# Nanobody variants against a Bacteroidaceae DUF4783 protein

A glutamate on one strand of the target lies against the nanobody's CDR2 loop, an acidic residue in a site rich in arginine, histidine and phenylalanine. The target is a DUF4783 domain-containing protein from Bacteroidaceae. Nothing here is measured: every structure and outcome is a computed prediction.

Target sequence: MKKQVLFWLFCLWTGVAALMAQEIPAEVLTAFQKGSSKGLTRYMGDKVELVILSKTTHADKEMASDILTDFFAKNKVSRFDVRHQGKRNESGFLVGTMQTGRGTYRVNCFLRKVNSNYIIHQIRIDKTNE

Starting nanobody (VHH): EVQLVESGGGLVQPGGSLRLSCAASGFTFFNYNMSWVRQAPGKGLEWVATIISLGSFTDYVDSVKGRFTISRDNAKKSLYLQMNSLRAEDTAVYYCARVGGGFLDFDYRGQGTLVTVSS

Computed backbone of the complex, before any changes:
């Protein structure tokens, strides 16, 4: 038991270290997990493209905050699982599965790194094909 | 059925220009990010450019920045690649690709159009 517990704890620590090497800011992942529109808009520039349940909006930061706040109020997030993430040149991306009280959604987040900062250019939230 | 049909390839001299087109059908075009990918002879697929759903942002592989311009016309369900200052290394089959569930997931692509840059 004790040696097995230490082995599992070591594997979890190794997994945490690998997660810290992510190319996408961890705060963006946390914002999706907590349903935090503030956490997402902090990483937005003047405009962002929101594709929420087949409705496409070219929003400024304030409109994006309103749209996301409304979405998260109606879809309380219980779990967000990262399926894939990475960087290609100055572009970053995140694909995840979001579980909410109203169902499961697929989230795509497209970012660009400008100097040392990531800027979200698109958030797409689609219902899964269950 | 999703269909992507590329056109506009051909033989061009170094320094020349070509404009590629991609006609899309069978899906709600303006809901998807779109990409151009290419495959040079004897090489794997290389991502060239991506444009997001409403066309407000684009990104390019470094080797084509400043020379290639990706654009889209959502009313015509069409994707374009303007290629200027072409070089021999741009010789490839160019594919129009729909971005699916993630950046590595091009869930559909066309049959491609050949671009040959040669004197």
């Amino acid at each position: 038991m004790k040696k097995q517990v230490l082995f599992w704890l070591f594997c979890l620590w190794t997994g945490v270290a690998a997660l810290m090497a992510q190319e996408i800011p961890a705060e963006v992942l946390t914002a999706f997990q907590k349903g935090s529109s503030k956490g997402l808009t902090r990483y937005m520039g003047d405009k962002v493209e929101l594709v929420i349940l087949s409705k496409t909006t070219h929003a400024d930061k304030e409109m994006a905050s309103d749209i996301l706040t409304d979405f998260f109020a109606k879809n309380k997030v219980s779990r967000f699982d990262v399926r894939h993430q990475g960087k290609r040149n100055e572009s970053g991306f995140l694909v995840g599965t979001m579980q909410t009280g109203r169902g499961t959604y697929r989230v795509n987040c497209f970012l660009r790194k400008v100097n040392s900062n990531y800027i979200i250019h698109q958030i797409r939230i689609d219902k899964t094909n269950e | 059925e999703v269909q992507l049909v590329e056109s506009g390839g051909g033989l061009v001299q170094p320094g020349g220009s070509l404009r590629l087109s991609c006609a899309a059908s069978g899906f709600t075009f303006f809901n998807y990010n779109m990409s151009w990918v290419r495959q040079a002879p004897g090489k794997g697929l290389e991502w060239v450019a991506t444009i997001i759903s409403l066309g407000s942002f684009t990104d390019y592989v470094d080797s084509v920045k400043g020379r290639f311009t990706i654009s889209r016309d959502n009313a015509k369900k069409s994707l374009y690649l303007q290629m200027n200052s072409l070089r021999a290394e741009d010789t490839a089959v160019y594919y129009c690709a729909r971005v699916g569930g993630g950046f590595l997931d091009f869930d559909y692509r066309g049959q491609g159009t050949l671009v040959t840059v040669s004197s």

That glutamate is Glu49. In the starting design, CDR2 also reaches target Phe110, Arg112 and His121, CDR1 hydrogen-bonds to target Thr56, Gln122 and Arg124, and CDR3 rests on target Arg88 and Phe93. Every mutation is in the binder, and each trial is compared with the baseline, the best design up to that point.

## 1. Asparagine 31 to glutamine

Asn31 in CDR1 hydrogen-bonds to target Thr56 and makes a backbone hydrogen bond with target Arg124. With glutamine, predicted binding is essentially unchanged, and the baseline stays. The longer amide trades Thr56 for the backbone of target Ser54, while binder Ser53 loses its bond to Arg124. The exchanges appear to cancel.

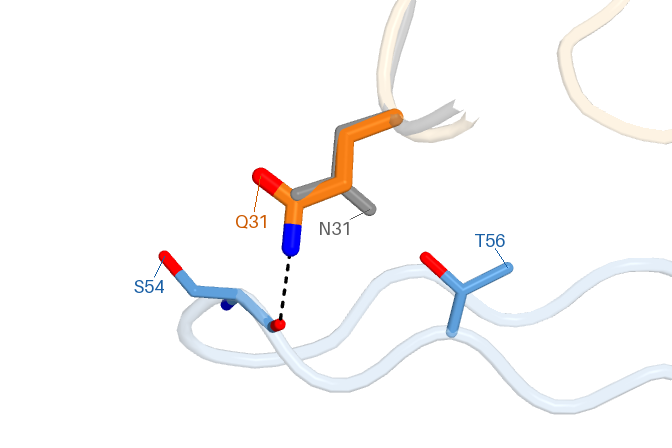
Asparagine 31 to glutamine, with the old binder laid onto the new pose, the old side chain gray, the new one orange, and target Ser54 and Thr56 blue. Only one of the repeated predictions is pictured each time, with dashes for its possible hydrogen bonds; the text follows the consensus of the predictions, so the two can differ.

## 2. Glycine 101 to glutamate

Gly101 in CDR3 only grazes target Val95, Arg106 and Asn108. The glutamate variant ranks about the same and is not kept. It forms a salt bridge with Arg106 and a backbone hydrogen bond with Asn108, but the cost of stripping water from the charges may offset them.

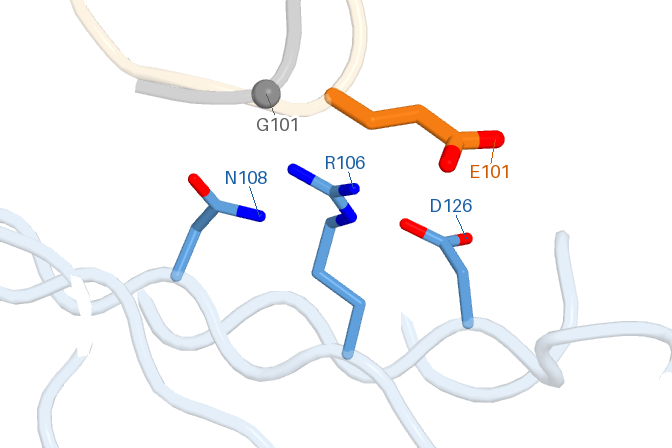
Glycine 101 to glutamate, with target Arg106, Asn108 and Asp126.

## 3. Isoleucine 52 to leucine

Ile52 in CDR2 lies against target Glu49 and Phe110. Leucine brings a predicted gain and enters the baseline. It keeps those contacts and adds target His121 and Gln122, while binder Ser56 engages Glu49 and binder Asn31 bonds to the backbone of target Ser54. Moving the branch point outward probably lets the same nonpolar volume fit more closely.

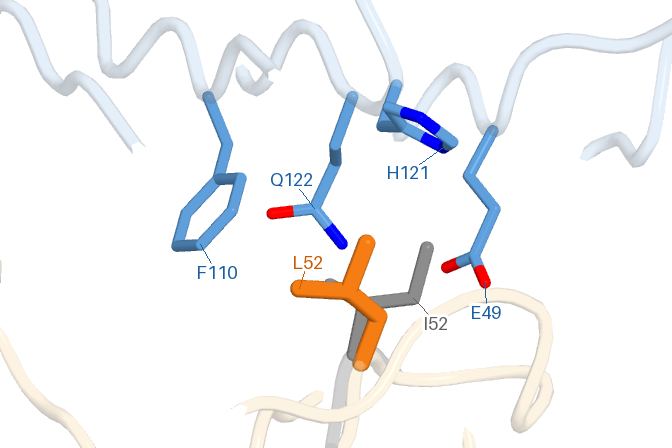
Isoleucine 52 to leucine, with target Glu49, Phe110, His121 and Gln122.

## 4. Leucine 52 to phenylalanine

Binder Leu52 now touches target Glu49, Phe110, His121 and Gln122. With phenylalanine the modelled interface deteriorates, so leucine stays. The ring loses Glu49, binder Phe57 parts from Phe110, and binder Asp62 loses its hydrogen bond to target Asn89. The extra bulk may push neighbouring residues out of place.

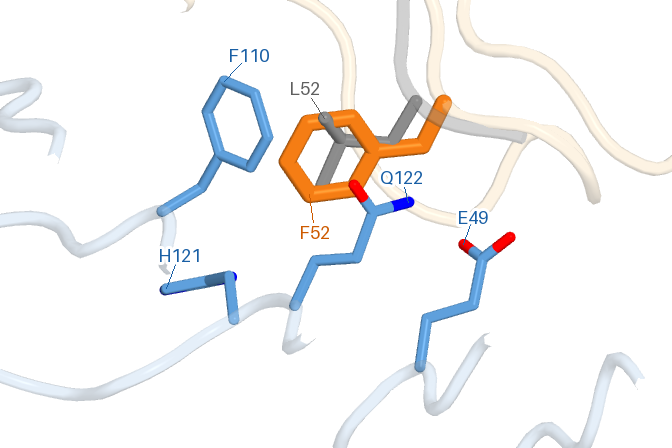
Leucine 52 to phenylalanine, with target Glu49, Phe110, His121 and Gln122.

## 5. Serine 53 to glycine

Ser53 in CDR2 hydrogen-bonds to target Gln122 and has a backbone bond with target Glu49. Glycine leaves predicted binding about level and is not carried forward. Only the backbone bond survives, which suggests that the hydroxyl contributes little overall.

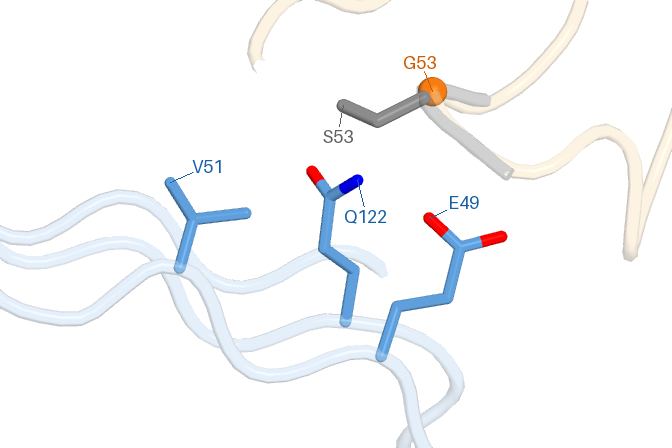
Serine 53 to glycine, with target Glu49, Val51 and Gln122.

## 6. Aspartate 59 to tyrosine and leucine 104 to aspartate

Asp59 in CDR2 hydrogen-bonds to target Ser91, and Leu104 in CDR3 brushes target Arg88. The double mutant is expected to be a stronger binder and becomes the baseline.

Tyr59 lies across target Ser91, Arg112 and His121 and hydrogen-bonds to the histidine, while Asp104 still only skims Arg88. Binder Ser56 gains a bond to target His58, though binder Leu52 leaves target Glu49 and Gln122. The tyrosine's broad contact is a plausible cause, but neither mutation is tested alone.

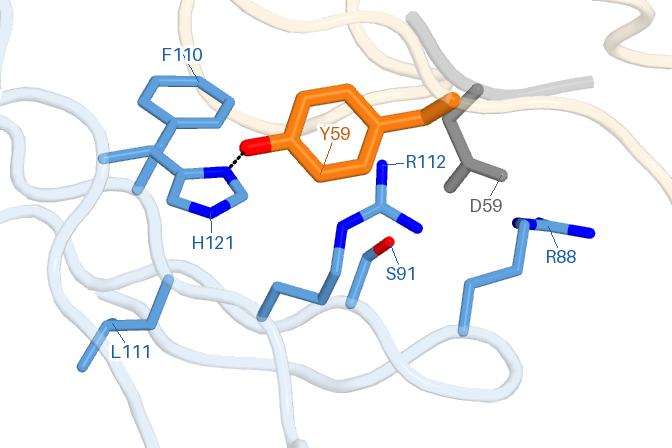
Aspartate 59 to tyrosine, with target residues including Ser91, Arg112 and His121.

## 7. Phenylalanine 30 to glutamine and phenylalanine 57 to threonine

Phe30 in CDR1 rests on target Thr56, and Phe57 in CDR2 on target Glu49 and His121. The variant ranks alongside the baseline, which keeps both rings. Gln30 hardly reaches Thr56. Thr57 touches and hydrogen-bonds to His121 as binder Tyr59 lets go of it, so the new contacts may simply balance the lost ones.

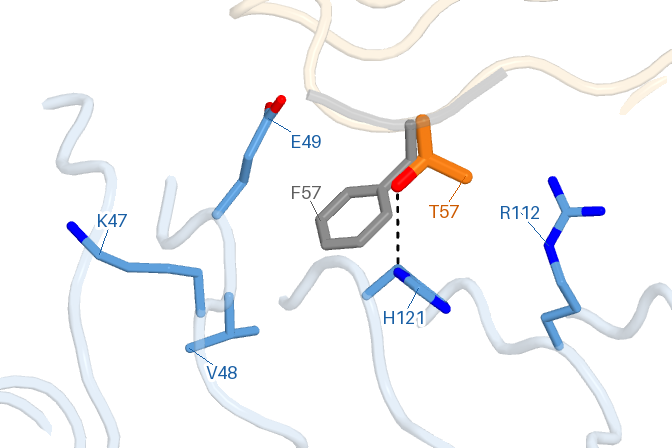
Phenylalanine 57 to threonine, with target residues including Glu49 and His121.

## 8. Asparagine 33 to tryptophan

Asn33 in CDR1 hydrogen-bonds to target Gln122. Tryptophan causes a large predicted loss and is dropped. The variant cannot be placed reliably on the target, so there are no new contacts to interpret. The indole may be too large for the space the small amide occupies.

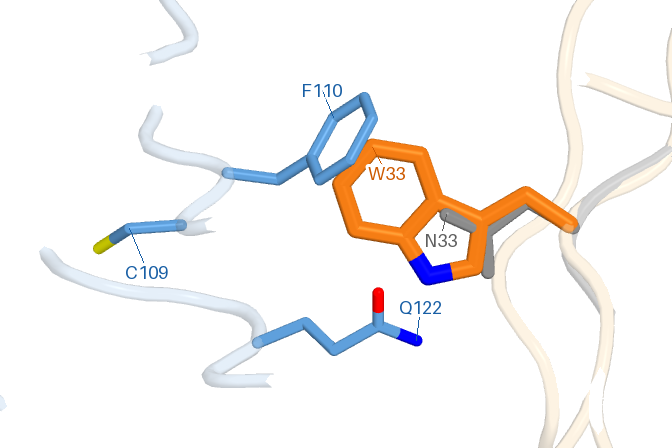
Asparagine 33 to tryptophan, with the variant laid onto the earlier design's pose beside target Cys109, Phe110 and Gln122.

## 9. Phenylalanine 57 to tyrosine

Binder Phe57 contacts target Glu49 and His121. Adding a hydroxyl makes no clear difference to predicted binding, and phenylalanine remains. Tyr57 keeps His121 and swaps Glu49 for a hydrogen bond to the backbone of target Lys47, apparently an even trade.

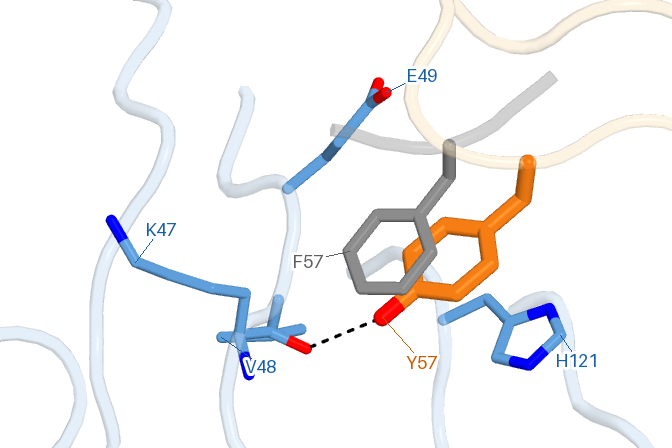
Phenylalanine 57 to tyrosine, with target Lys47, Val48, Glu49 and His121.

## 10. Leucine 52 to valine and tyrosine 59 to histidine

Binder Leu52 sits against target Phe110 and His121, and binder Tyr59 against target Ser91, Arg112 and His121. Together the mutations rank worse, and neither is kept.

Val52 touches target Glu49 and Gln122 instead. His59 hydrogen-bonds to Ser91 and His121 but no longer leans on Arg112 or His121, and binder Ser56 loses contacts with Glu49. Smaller side chains probably cover this patch less well, though their effects cannot be separated.

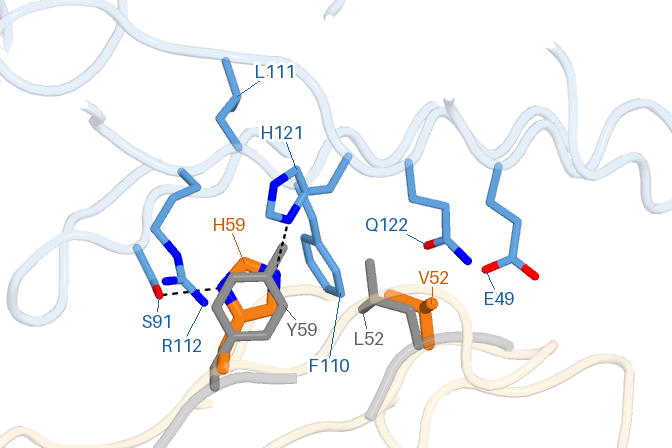
Leucine 52 to valine and tyrosine 59 to histidine, with target residues including Glu49, Ser91, Phe110, Arg112 and His121.

## 11. Leucine 54 to lysine

Leu54 in CDR2 nestles against target Glu49, Thr56 and His58, with a backbone hydrogen bond to Glu49. With lysine, predicted binding is sharply reduced, and the baseline holds.

Lys54 keeps the backbone bond but loses His58 and forms no salt bridge with Glu49. Binder Ser56 loses contacts with Glu49, and binder Phe30 leaves Thr56. Despite the nearby acid, this spot seems to suit a branched nonpolar group better than a flexible, charged one.

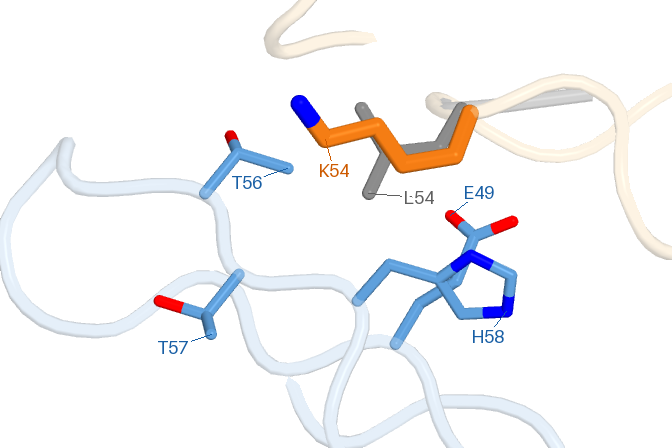
Leucine 54 to lysine, with target Glu49, Thr56, Thr57 and His58.

## 12. Glycine 55 to glutamine

Gly55 in CDR2 makes a backbone hydrogen bond with target Glu49. The glutamine variant is expected to be a weaker binder and is set aside. That bond disappears, along with contacts between binder Ser56 and Glu49, and a new salt bridge from binder Asp105 to target Arg106 does not compensate. Glycine may allow a turn that other residues adopt poorly.

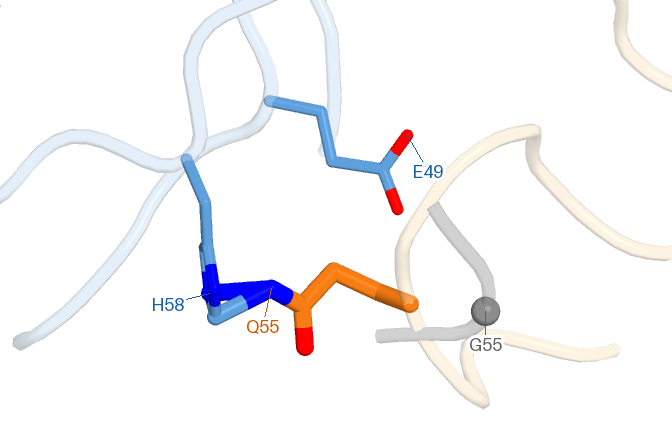
Glycine 55 to glutamine, with target Glu49 and His58.

## 13. Asparagine 31 to tryptophan and tyrosine 59 to lysine

Binder Asn31 bonds to target Thr56 and Arg124, while binder Tyr59 covers target Ser91, Arg112 and His121. This pair of mutations ranks far worse and is discarded. No dependable model of the complex emerges, so contacts cannot explain the result. Crowding by the tryptophan and repulsion between the lysine and Arg112 are both possible.

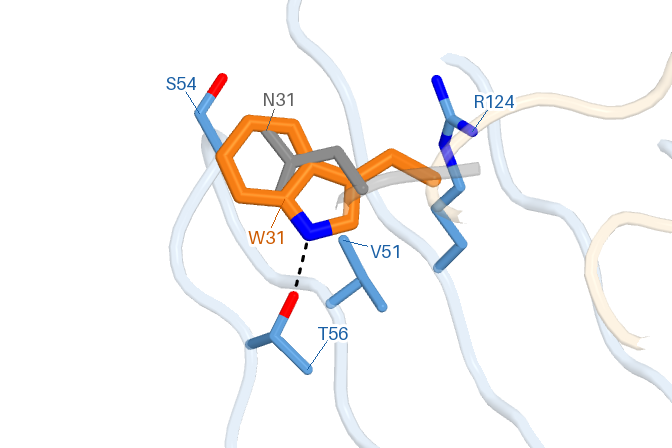
Asparagine 31 to tryptophan, with target Val51, Ser54, Thr56 and Arg124.

## 14. Glycine 100 to tyrosine

Gly100 in CDR3 has a backbone hydrogen bond with target Arg106. With tyrosine the modelled interface improves, giving a new baseline. Tyr100 keeps that bond, adds a backbone bond with target Asn108 and lies against Arg106. Binder Asn31 also regains the backbone of target Ser54. Aromatic rings pair well with arginine's long chain and flat head, which likely helps here.

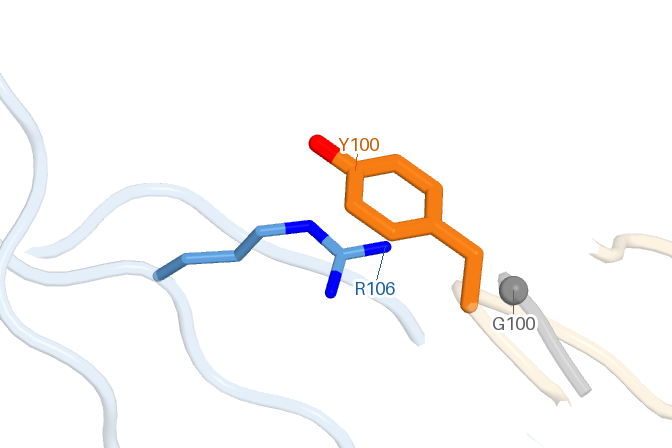
Glycine 100 to tyrosine, with target Arg106.

## 15. Phenylalanine 103 to proline

Phe103 in CDR3 spans target Arg88, Ser91, Gly92, Phe93 and Phe110. Proline gives a predicted loss, so phenylalanine is retained. Pro103 reaches only Phe93 and Phe110, probably leaving the rest of this broad patch uncovered.

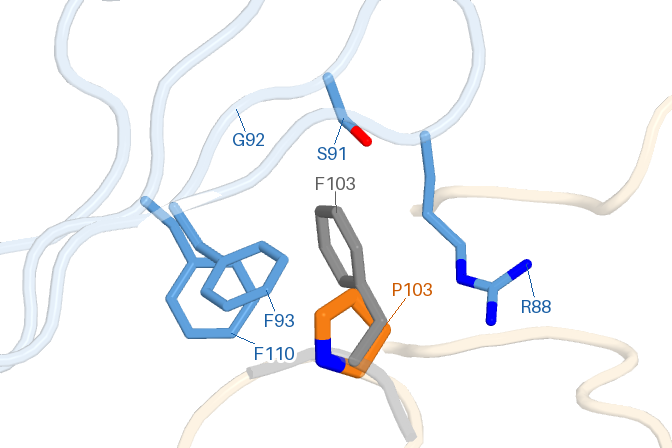
Phenylalanine 103 to proline, with target Arg88, Ser91, Gly92, Phe93 and Phe110.

## 16. Serine 53 to alanine

Binder Ser53 still has its hydrogen bond to target Gln122 and its backbone bond with target Glu49. With alanine, predicted binding is improved, and the mutation joins the baseline.

Like glycine, alanine keeps only the backbone bond, so contacts do not explain the difference. Its methyl may fill space or steady the loop as glycine cannot, without the cost of burying serine's hydroxyl.

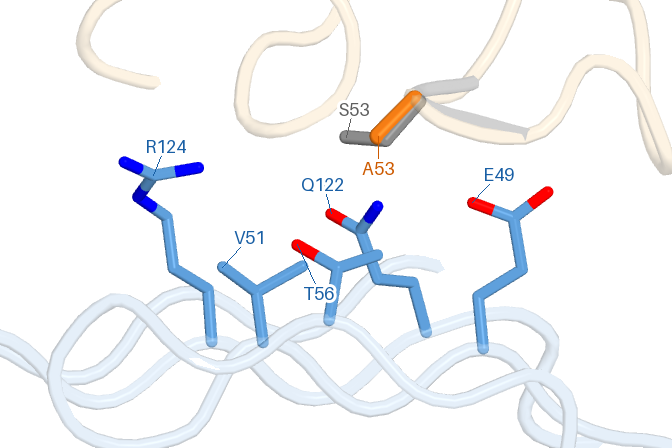
Serine 53 to alanine, with target Glu49, Val51, Thr56, Gln122 and Arg124.

## 17. Glycine 55 to tyrosine

Binder Gly55 retains its backbone hydrogen bond with target Glu49 in the baseline. The tyrosine variant ranks worse and is not adopted. As with glutamine, the bond is lost and binder Ser56 loosens its hold on Glu49. The same pattern from such different side chains suggests that the turn depends on glycine.

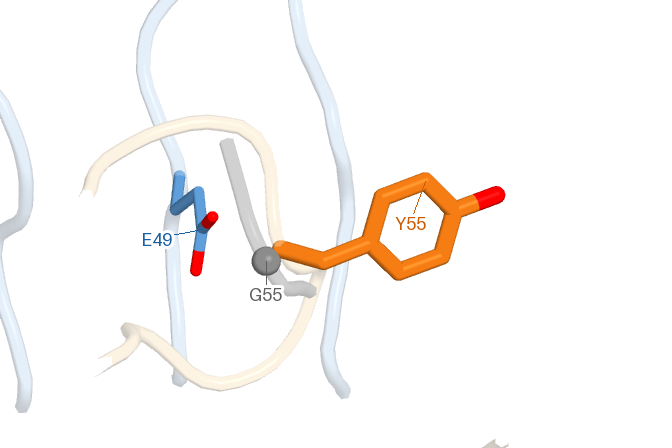
Glycine 55 to tyrosine, with target Glu49.

## The best design and what the target wants

The best design comes from trial 16: EVQLVESGGGLVQPGGSLRLSCAASGFTFFNYNMSWVRQAPGKGLEWVATILALGSFTYYVDSVKGRFTISRDNAKKSLYLQMNSLRAEDTAVYYCARVYGGFDDFDYRGQGTLVTVSS

It carries isoleucine 52 to leucine, serine 53 to alanine, aspartate 59 to tyrosine, glycine 100 to tyrosine and leucine 104 to aspartate. It ranks far better than the start, and its interface is predicted with confidence. In this model, binder Asp104 forms a salt bridge with target Arg88.

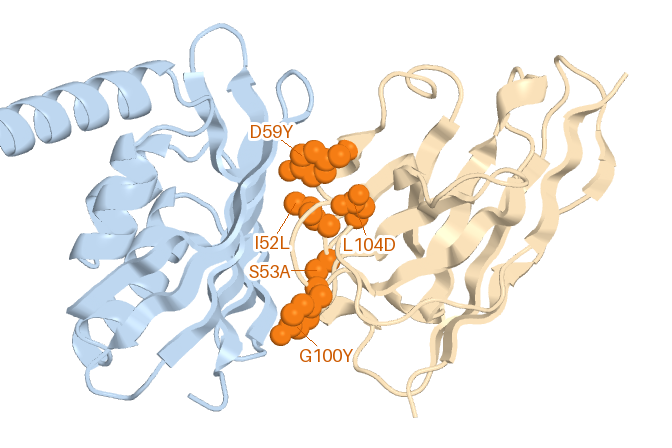
The final complex, with the target pale blue, the binder pale orange and side chains that differ from the start as orange spheres.

The predictions favor a CDR2 turn that holds target Glu49 through backbone hydrogen bonds, built from small Ala53, nonpolar Leu54, flexible Gly55 and Ser56. Beside it, they favor leucine at binder position 52 against target Phe110 and His121. Binder position 57 is more tolerant.

They also favor aromatic rings over the target's arginines: binder Tyr100 on Arg106, binder Phe103 on Arg88 and the nearby phenylalanines, and binder Tyr59 on Arg112 and His121, although the gain with Tyr59 is seen only together with binder Asp104. In CDR1, amides at positions 31 and 33 suit the polar patch around target Thr56 and Gln122.

In the binder, the predictions argue against tryptophan at 33, phenylalanine at 52, lysine at 54, large side chains at 55 and proline at 103. The same goes for pairing Val52 with His59, or Trp31 with Lys59. An added hydrogen bond or salt bridge does not by itself ensure a predicted gain, and the favored side chains are those that fit the surface while leaving the turn at target Glu49 intact.